A nanobody against a Desulfobacterales STAS domain

How does a protein cover a greasy patch that has charges all around it? That is the problem posed by this site on a STAS domain-containing protein from Desulfobacterales. Its helices display leucines and isoleucines among acidic residues and lysines, and any polar group a binder buries needs a partner to replace the water it loses. Everything said here about binding is estimated from computed structures and has yet to face an experiment.

The target sequence is: MEISVLQEKDTVYFVVGGDIDERGADMLTNQFRELTVKAAVTNLILDFKSVAYIGSSGIGAIILFYKKLAQSGGSISIRNVSKEIYDLLSDLDINKIIRIYSA

The starting nanobody is: QVQLVESGGGLVQAGGSLRLSCAASGFTVSKAPMRWYRQAPGKEREWVAAIYPSGGSTYYADSVKGRFTISRDNAKNTVYLQMNSLKPEDTAVYYCNVLLKIGKYVFEDYWGQGTQVTVSA

The predicted pose of the binder on its target:
Amino acid sequence: MEISVLQEKDTVYFVVGGDIDERGADMLTNQFRELTVKAAVTNLILDFKSVAYIGSSGIGAIILFYKKLAQSGGSISIRNVSKEIYDLLSDLDINKIIRIYSA
Amino acid sequence: QVQLVESGGGLVQAGGSLRLSCAASGFTVSKAPMRWYRQAPGKEREWVAAIYPSGGSTYYADSVKGRFTISRDNAKNTVYLQMNSLKPEDTAVYYCNVLLKIGKYVFEDYWGQGTQVTVSA
């Protein structure tokens, strides 16, 4: 798994290039940590076009960062989600706290 | 205590069929995302199929679409993978997985021990 980072003003895009297993969750957590060092970011968009799997560690990493951004008025959303991942995250009620957009 | 026990694997000739079972205990299969994975020797584990609580929706990897069917029997608390038109490249250990909500926005993955499927040419 790889993460490509793009920034446009106060919006950052994480393009996730593979499945979010335990190793992928660690990579996401590291990128989240690096993002908090930069003071200019208020919106984070995760691009899941290439994501076919997400485990509990990846979901946990995203929720933890959602809570951190919410404390400072920032936002996180997930885009280009496959139908399978969309239904998974909806069944887990993740869509009630993080906006999730299908492809 | 959460347990997943796969069964139904074996040796089958190409073009044949097998049905895998995943007997679950400690949770209700109709209320949690259930998934099948497989791992061939020397390869990374790959997702195969999923069945989700919402409307009983089912999903498949492109490599198995049209050949494999995931289903569940709520009375037996069991998930199945019907595998038809088997190919040698389907040879793998097949694992059942559940993603359980164990708290508000807290989740845990559980895995079975796997069942071997071998497809001979």

Numbering runs sequentially along each chain, without an antibody scheme. Mutations are always in the nanobody, and the partners they touch belong to the target. Each variant is built from, and compared with, the best design so far, which we call the incumbent.

Variant 1. We begin with Pro33Ala and Arg35Gly in CDR1 and Tyr52Ser in CDR2. The proline rests on Leu88 and Leu92, the arginine lies against Tyr53 and hydrogen-bonds to the Ile54 backbone, and the tyrosine touches Leu88 and bonds to Glu84. The combination is predicted to be severely damaging. No reliable binding arrangement emerges, probably because three contacting side chains shrink at once.

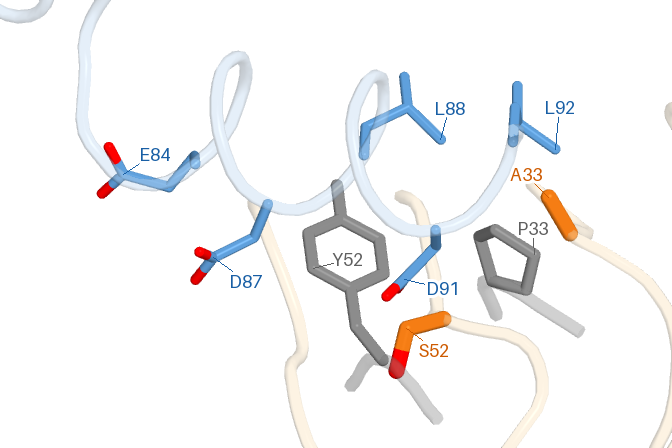
Tyr52Ser and Pro33Ala near target Glu84, Leu88 and Leu92, with old side chains gray, new ones orange and target residues blue. Each close-up shows one of several predicted models, with close polar atoms joined by dashes; a bond that most other predictions lack is treated as absent in the text.

Variant 2. Tyr52Val, Ser54Tyr and Tyr59Glu all fall in CDR2. Tyr52 bonds to Glu84, Ser54 to Asp91, and Tyr59 to Asp87 while lying along Lys83 and Glu84. This variant comes out far behind in the prediction, with no convincing placement on the target. Removing hydrogen-bond donors and adding a carboxylate plausibly suits this acidic helix poorly.

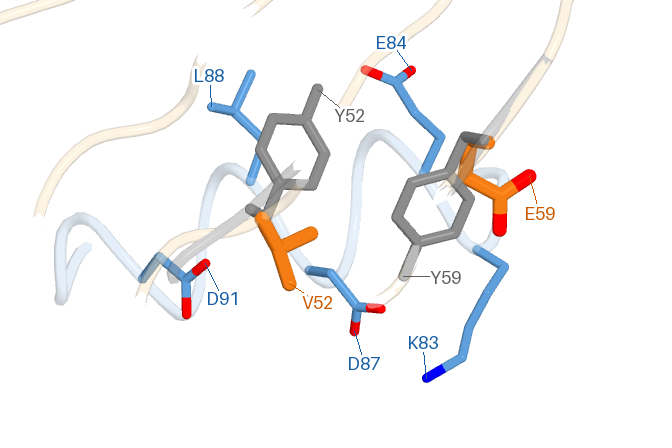
Tyr52Val and Tyr59Glu laid onto the earlier design's pose, near target Lys83, Glu84 and Asp87.

Variant 3. Next come Pro33Thr, Pro53Val and Ser54Thr. Pro33 covers Leu88 and Leu92, while Pro53 and Ser54 meet Asp91. Together they are expected to reduce affinity. All three new residues hydrogen-bond to Asp91, but Thr33 loses Leu92. Extra bonds to an exposed aspartate may bring little, since water already serves it well.

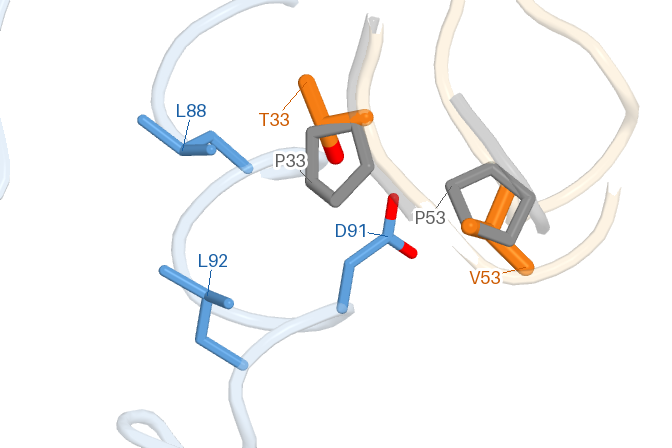
Pro33Thr and Pro53Val beside target Leu88, Asp91 and Leu92.

Variant 4. Glu108Tyr changes a CDR3 residue that only grazes Ser56. It is predicted to destabilize the complex. The tyrosine also just brushes Ser56, so local contacts explain little. The nanobody's Tyr105 slips off Asp93 and Ile94, suggesting an indirect effect on the loop.

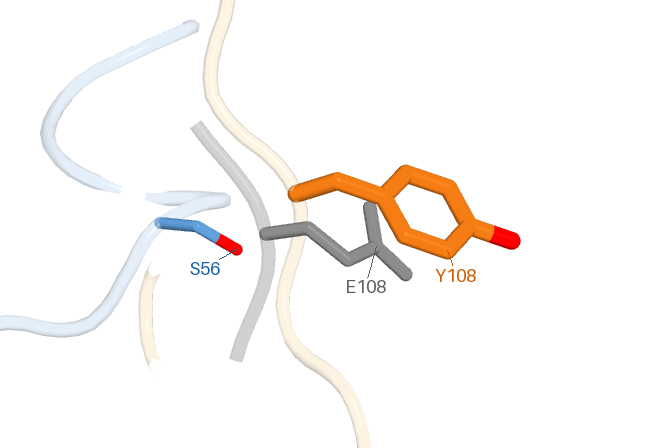
Glu108Tyr near target Ser56.

Variant 5. Here we combine Pro53Ser, Leu99Ala and Tyr105Phe. Pro53 touches Asp91; in CDR3, Leu99 spans Ser56, Leu88 and Leu92, and Tyr105 lies on Ile63, Asp93, Ile94 and Ile97. The prediction puts the variant behind. Ser53 bonds to Asp91, but Ala99 reaches only Leu92, and Phe105 exchanges Asp93 and Ile94 for Lys67. The nanobody's Arg35 also loses its hydrogen bond. Thinner hydrophobic coverage is a likely cost.

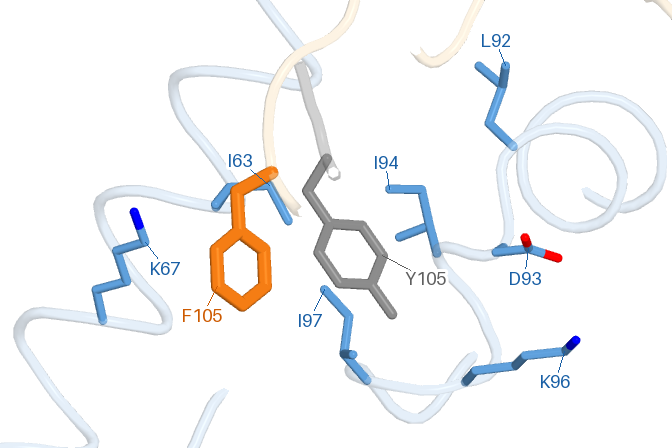
Tyr105Phe among target Ile63, Lys67, Ile94 and Ile97.

Variant 6. Tyr105Ala, on its own, removes the ring that covers Asp93 and those three isoleucines. A large loss of affinity is expected, and the model finds no dependable pose. In this starting arrangement, a methyl group is apparently too small to hold the loop against the target.

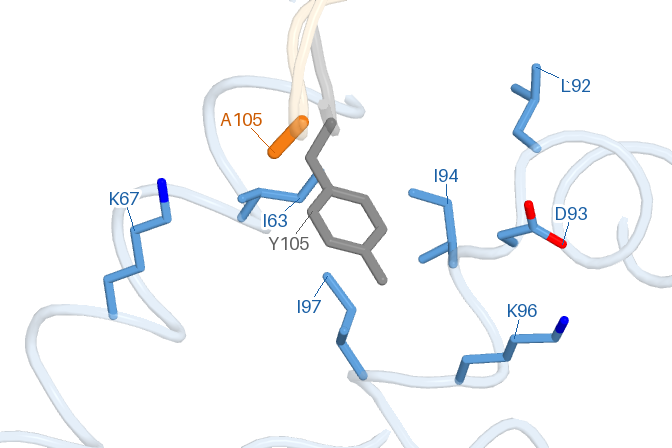
Tyr105Ala facing target Ile63, Asp93, Ile94 and Ile97.

Variant 7. Leu99Ile and Asp109Tyr alter two CDR3 residues. The leucine contacts Ser56, Leu88 and Leu92, and the aspartate hydrogen-bonds to both the side chain and backbone of Ser56. The pair is predicted to be strongly destabilizing, leaving the binding geometry uncertain. A bulky ring may not fit this small polar site, although the altered branching at 99 could also contribute.

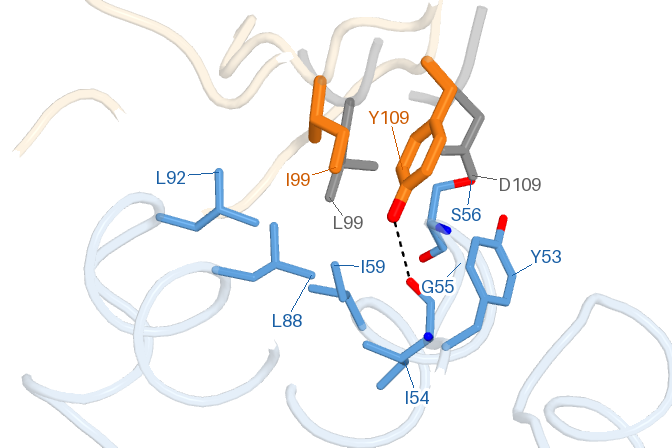
Asp109Tyr and Leu99Ile near target Ser56, Leu88 and Leu92.

Variant 8. Staying in CDR3, we have Asn97Ile, Tyr105Trp and Phe107Tyr. Asn97 has no lasting target contact, Tyr105 occupies its isoleucine patch, and Phe107 lies on Ile59, Ile63, Leu92 and Ile94. The set is predicted to be advantageous and becomes the incumbent. Both new rings keep their predecessors' partners, and Tyr107 adds a hydrogen bond to the Leu92 backbone; the new isoleucine stays off the target. The nanobody's Leu99 trades Ser56 for Ile59, and its Lys101 loses a salt bridge to Asp93. Preserved packing plus a satisfied hydroxyl could explain the gain, but no mutation is isolated.

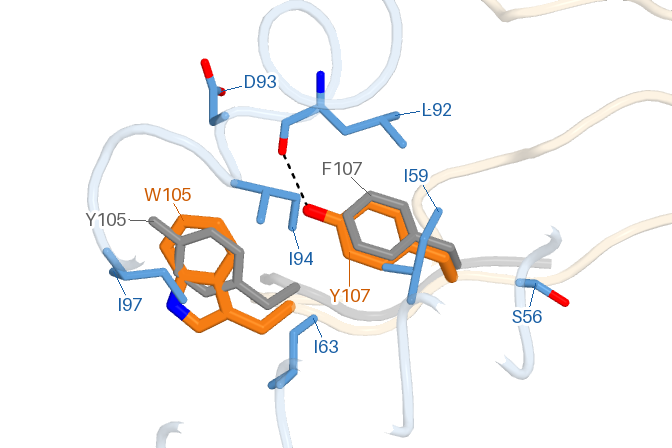
Tyr105Trp and Phe107Tyr against target Ile59, Ile63, Leu92 and Ile94.

Variant 9. Ser54Leu and Asp109Val replace residues that hydrogen-bond to Asp91 and Ser56, respectively. The modeled result falls far behind, without a trustworthy pose. Neither new side chain can hydrogen-bond, which may leave polar target groups covered but unpartnered.

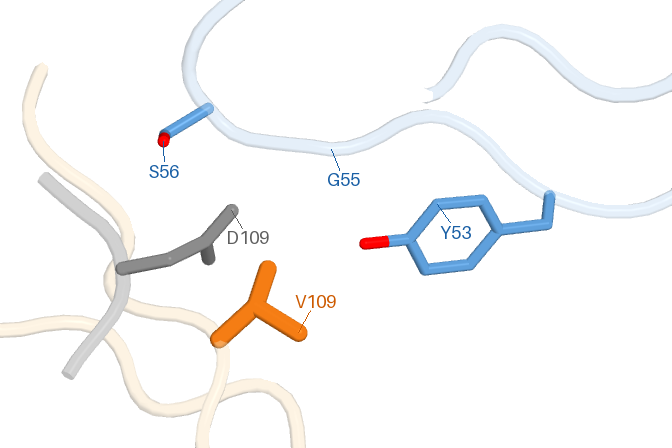
Asp109Val beside target Tyr53, Gly55 and Ser56.

Variant 10. Pro33Asn, Trp105Tyr and Asp109Glu act on the contacts with Leu88 and Leu92, the isoleucine patch, and Ser56, in that order. They are expected to reduce affinity. Asn33 gives up Leu92 and bonds to Asp91, while Tyr105 misses Ile94. Glu109 reaches Tyr53 but keeps only part of the bonding to Ser56. Several small losses may add up, even though the nanobody's Lys101 regains its salt bridge.

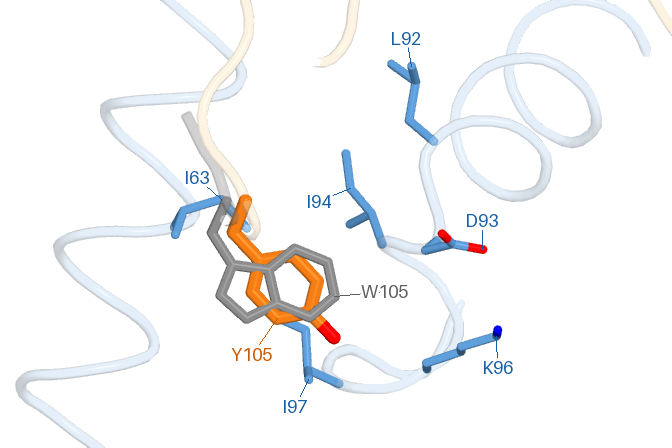
Trp105Tyr near target Ile63, Asp93, Ile94 and Ile97.

Variant 11. Ser57Ile changes a CDR2 residue with no regular partner, and Asp109Asn changes the one bonded to Ser56. The prediction is that this is highly damaging. Ile57 scarcely reaches Asp87. Asn109 bonds to Tyr53 but holds Ser56 only through its own backbone. Every replacement of Asp109 so far accompanies a predicted loss, suggesting that this pose favors a short carboxylate, though each comes with other mutations.

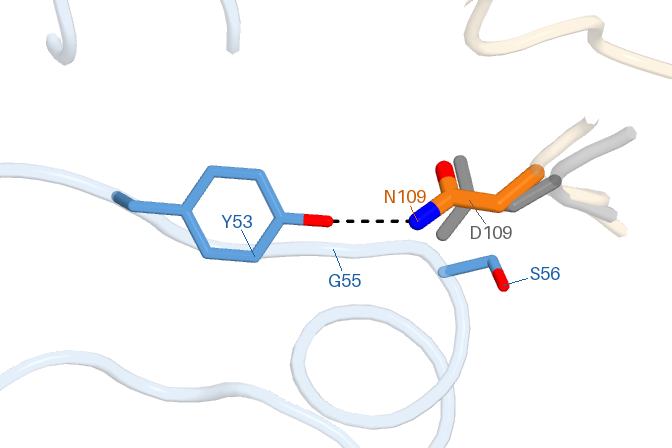
Asp109Asn near target Tyr53 and Ser56.

Variant 12. Now consider Pro33Gly, Pro53Asn and Ser54Lys. Pro33 sits on its two leucines, Pro53 skims Asp91, and Ser54 bonds to it. The changes are predicted to be tolerated, about level with the incumbent, which stays. Gly33 and Lys54 make only glancing contacts, while the Asn53 backbone bonds to Asp91 and the nanobody's Tyr52 settles against it. Neighbors may be compensating, so neither Pro33 nor Ser54 looks indispensable.

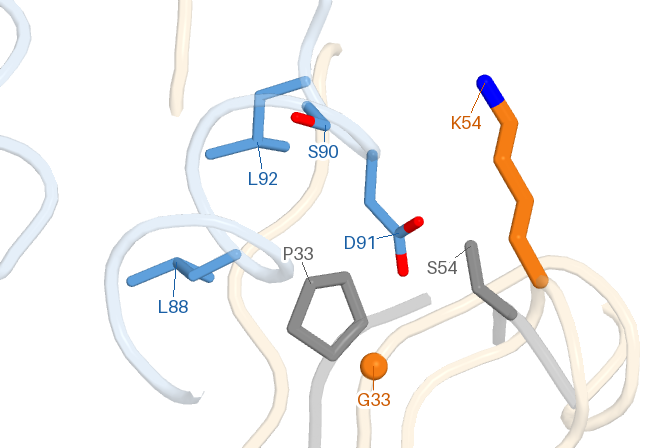
Ser54Lys and Pro33Gly near target Leu88, Ser90, Asp91 and Leu92.

Variant 13. Tyr59Leu removes the ring that lies along Lys83, Glu84 and Asp87 and bonds to the last of them. This single mutation is expected to reduce affinity sharply. The leucine leaves that helix and only grazes Ala52. It presumably lacks the reach and the hydroxyl that suit this charged surface.

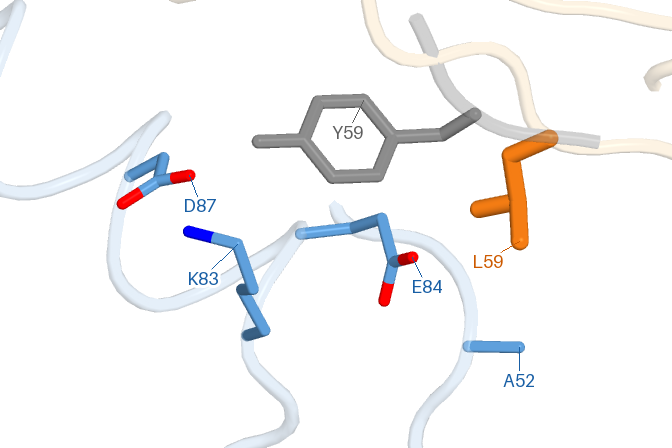
Tyr59Leu with target Ala52, Lys83, Glu84 and Asp87.

Variant 14. Arg35Trp and Lys101Arg pair CDR1 with CDR3. Arg35 lies on Tyr53 and bonds to the Ile54 backbone, whereas Lys101 hardly reaches Asp93. The variant comes out ahead in the prediction and is the new incumbent. Trp35 bonds to Tyr53 and covers Gly55 and Ser56, and Arg101 forms a salt bridge with Asp93. The whole nanobody also shifts: its framework Tyr37 and Trp47 now bond to Glu22 and Tyr53, its Tyr59 loses the bond to Asp87, and its Trp105 moves toward Lys67 and Lys96. A flat indole can lie close to a glycine, which may encourage this new seating, but the two mutations share the credit.

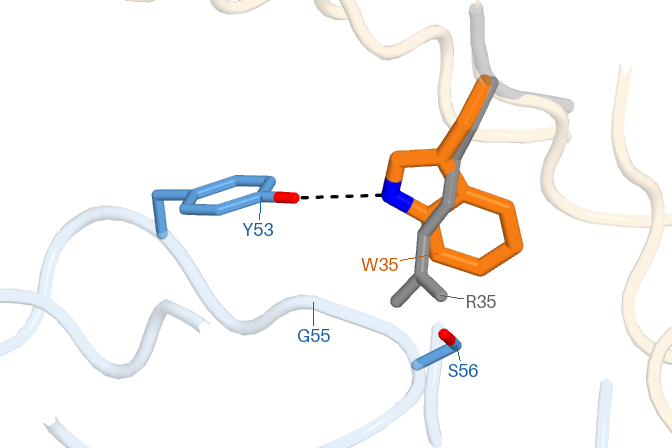
Arg35Trp near target Tyr53, Gly55 and Ser56, with the old binder laid onto the new pose.

Variant 15. Trp105Tyr replaces a residue that now rests on Lys96 and Ile97 and bonds to Lys67 through its own backbone. Predicted affinity is essentially unchanged, so we keep the incumbent. The tyrosine retains the backbone bond and lies on Tyr66 and Ile97. Ring size seems to matter little in this pose.

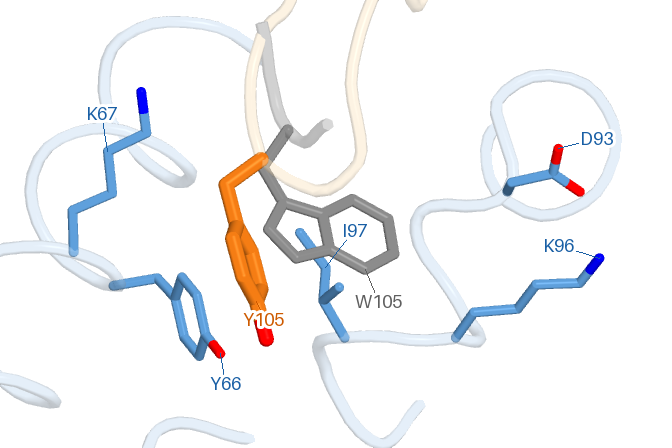
Trp105Tyr among target Tyr66, Lys67, Lys96 and Ile97.

Variant 16. Trp105Tyr now comes with Trp35Arg and Ile102Val. Trp35 engages Tyr53, Gly55 and Ser56, Trp105 touches Lys67, Lys96 and Ile97, and Ile102 in CDR3 has no persistent partner. These are predicted to destabilize the complex greatly. The pose shifts, with Arg35 and Tyr105 resuming their starting contacts and the nanobody's Tyr37 leaving Glu22. Since Trp105Tyr alone is neutral and Val102 stays clear of the target, losing Trp35 is the likeliest cause.

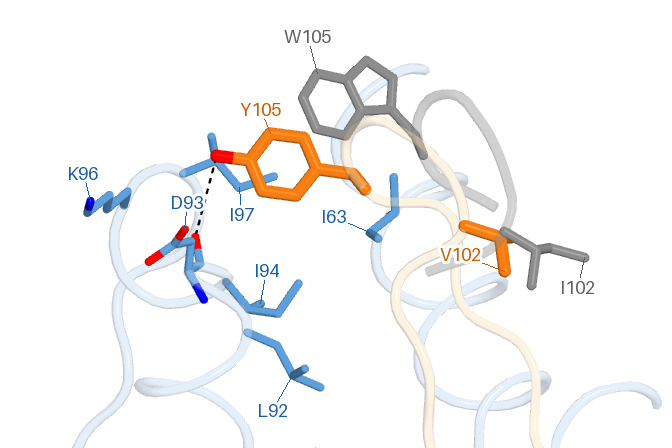
Trp105Tyr and Ile102Val near target Ile63, Asp93, Ile94 and Ile97, with the old binder laid onto the new pose.

Variant 17. Trp105Glu puts an acid in place of the ring on Lys96 and Ile97. It is expected to enhance affinity, and it becomes the incumbent. Glu105 keeps the backbone bond to Lys67, and both touches and hydrogen-bonds to Tyr66. The nanobody's Arg101 presses against Asp93, though it also approaches the like charge of Lys96. In the shifted pose, position 105 sits near two lysines, which may favor a negative charge, although Glu105 shows no salt bridge.

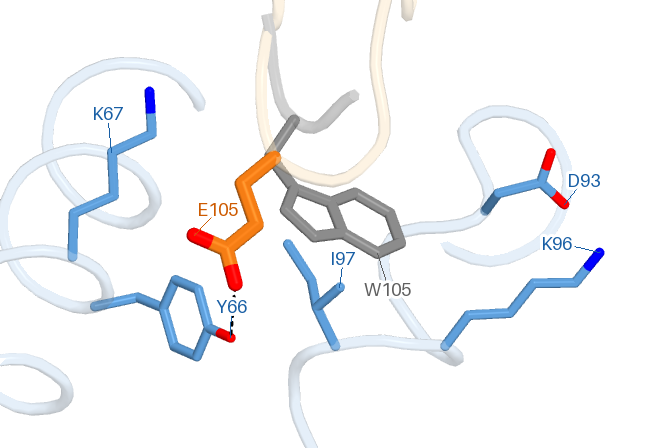
Trp105Glu near target Tyr66, Lys67 and Lys96.

Variant 17 is the best design overall. It carries Arg35Trp, Asn97Ile, Lys101Arg, Tyr105Glu and Phe107Tyr, its interface is modeled with confidence, and it is predicted to be far ahead of the start.

Its sequence is: QVQLVESGGGLVQAGGSLRLSCAASGFTVSKAPMWWYRQAPGKEREWVAAIYPSGGSTYYADSVKGRFTISRDNAKNTVYLQMNSLKPEDTAVYYCIVLLRIGKEVYEDYWGQGTQVTVSA

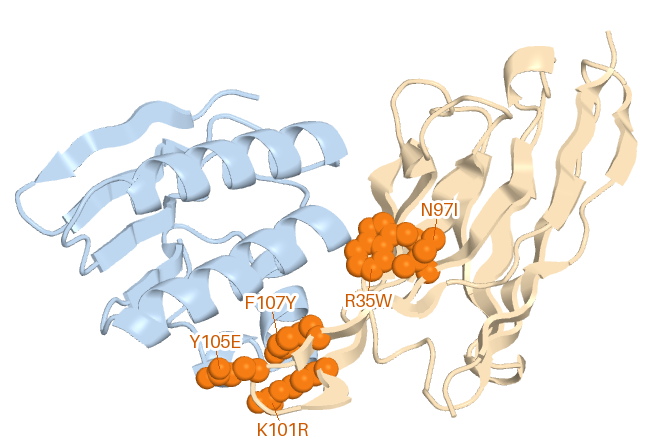
The final complex, with the target pale blue, the binder pale orange and side chains that differ from the start as orange spheres.

So what does this target want? The predictions favor nonpolar cover for its Ile59, Ile63, Leu88, Leu92 and Ile94, supplied by the nanobody's Leu99 and Tyr107 with help from Pro33. They favor tryptophan at binder position 35, over the target's Gly55 and Ser56, and aromatics at 47, 52 and 59 around the target's Tyr53. At the rim, they favor matched polar pairs: binder Tyr37 with target Glu22, Ser54 with Asp91, Arg101 with Asp93, and Glu105 with Tyr66.

They disfavor shrinking several contacting side chains together, or giving up nonpolar packing for extra bonds to Asp91. In the starting arrangement they also disfavor leucine at binder position 59 and, less certainly, replacing Asp109, which has no steady contact in the final interface. Position 105 shows why the pose must be checked first: alanine is heavily penalized while that position faces the isoleucines, yet glutamate is preferred to a ring once it sits by the target's Tyr66 and Lys67.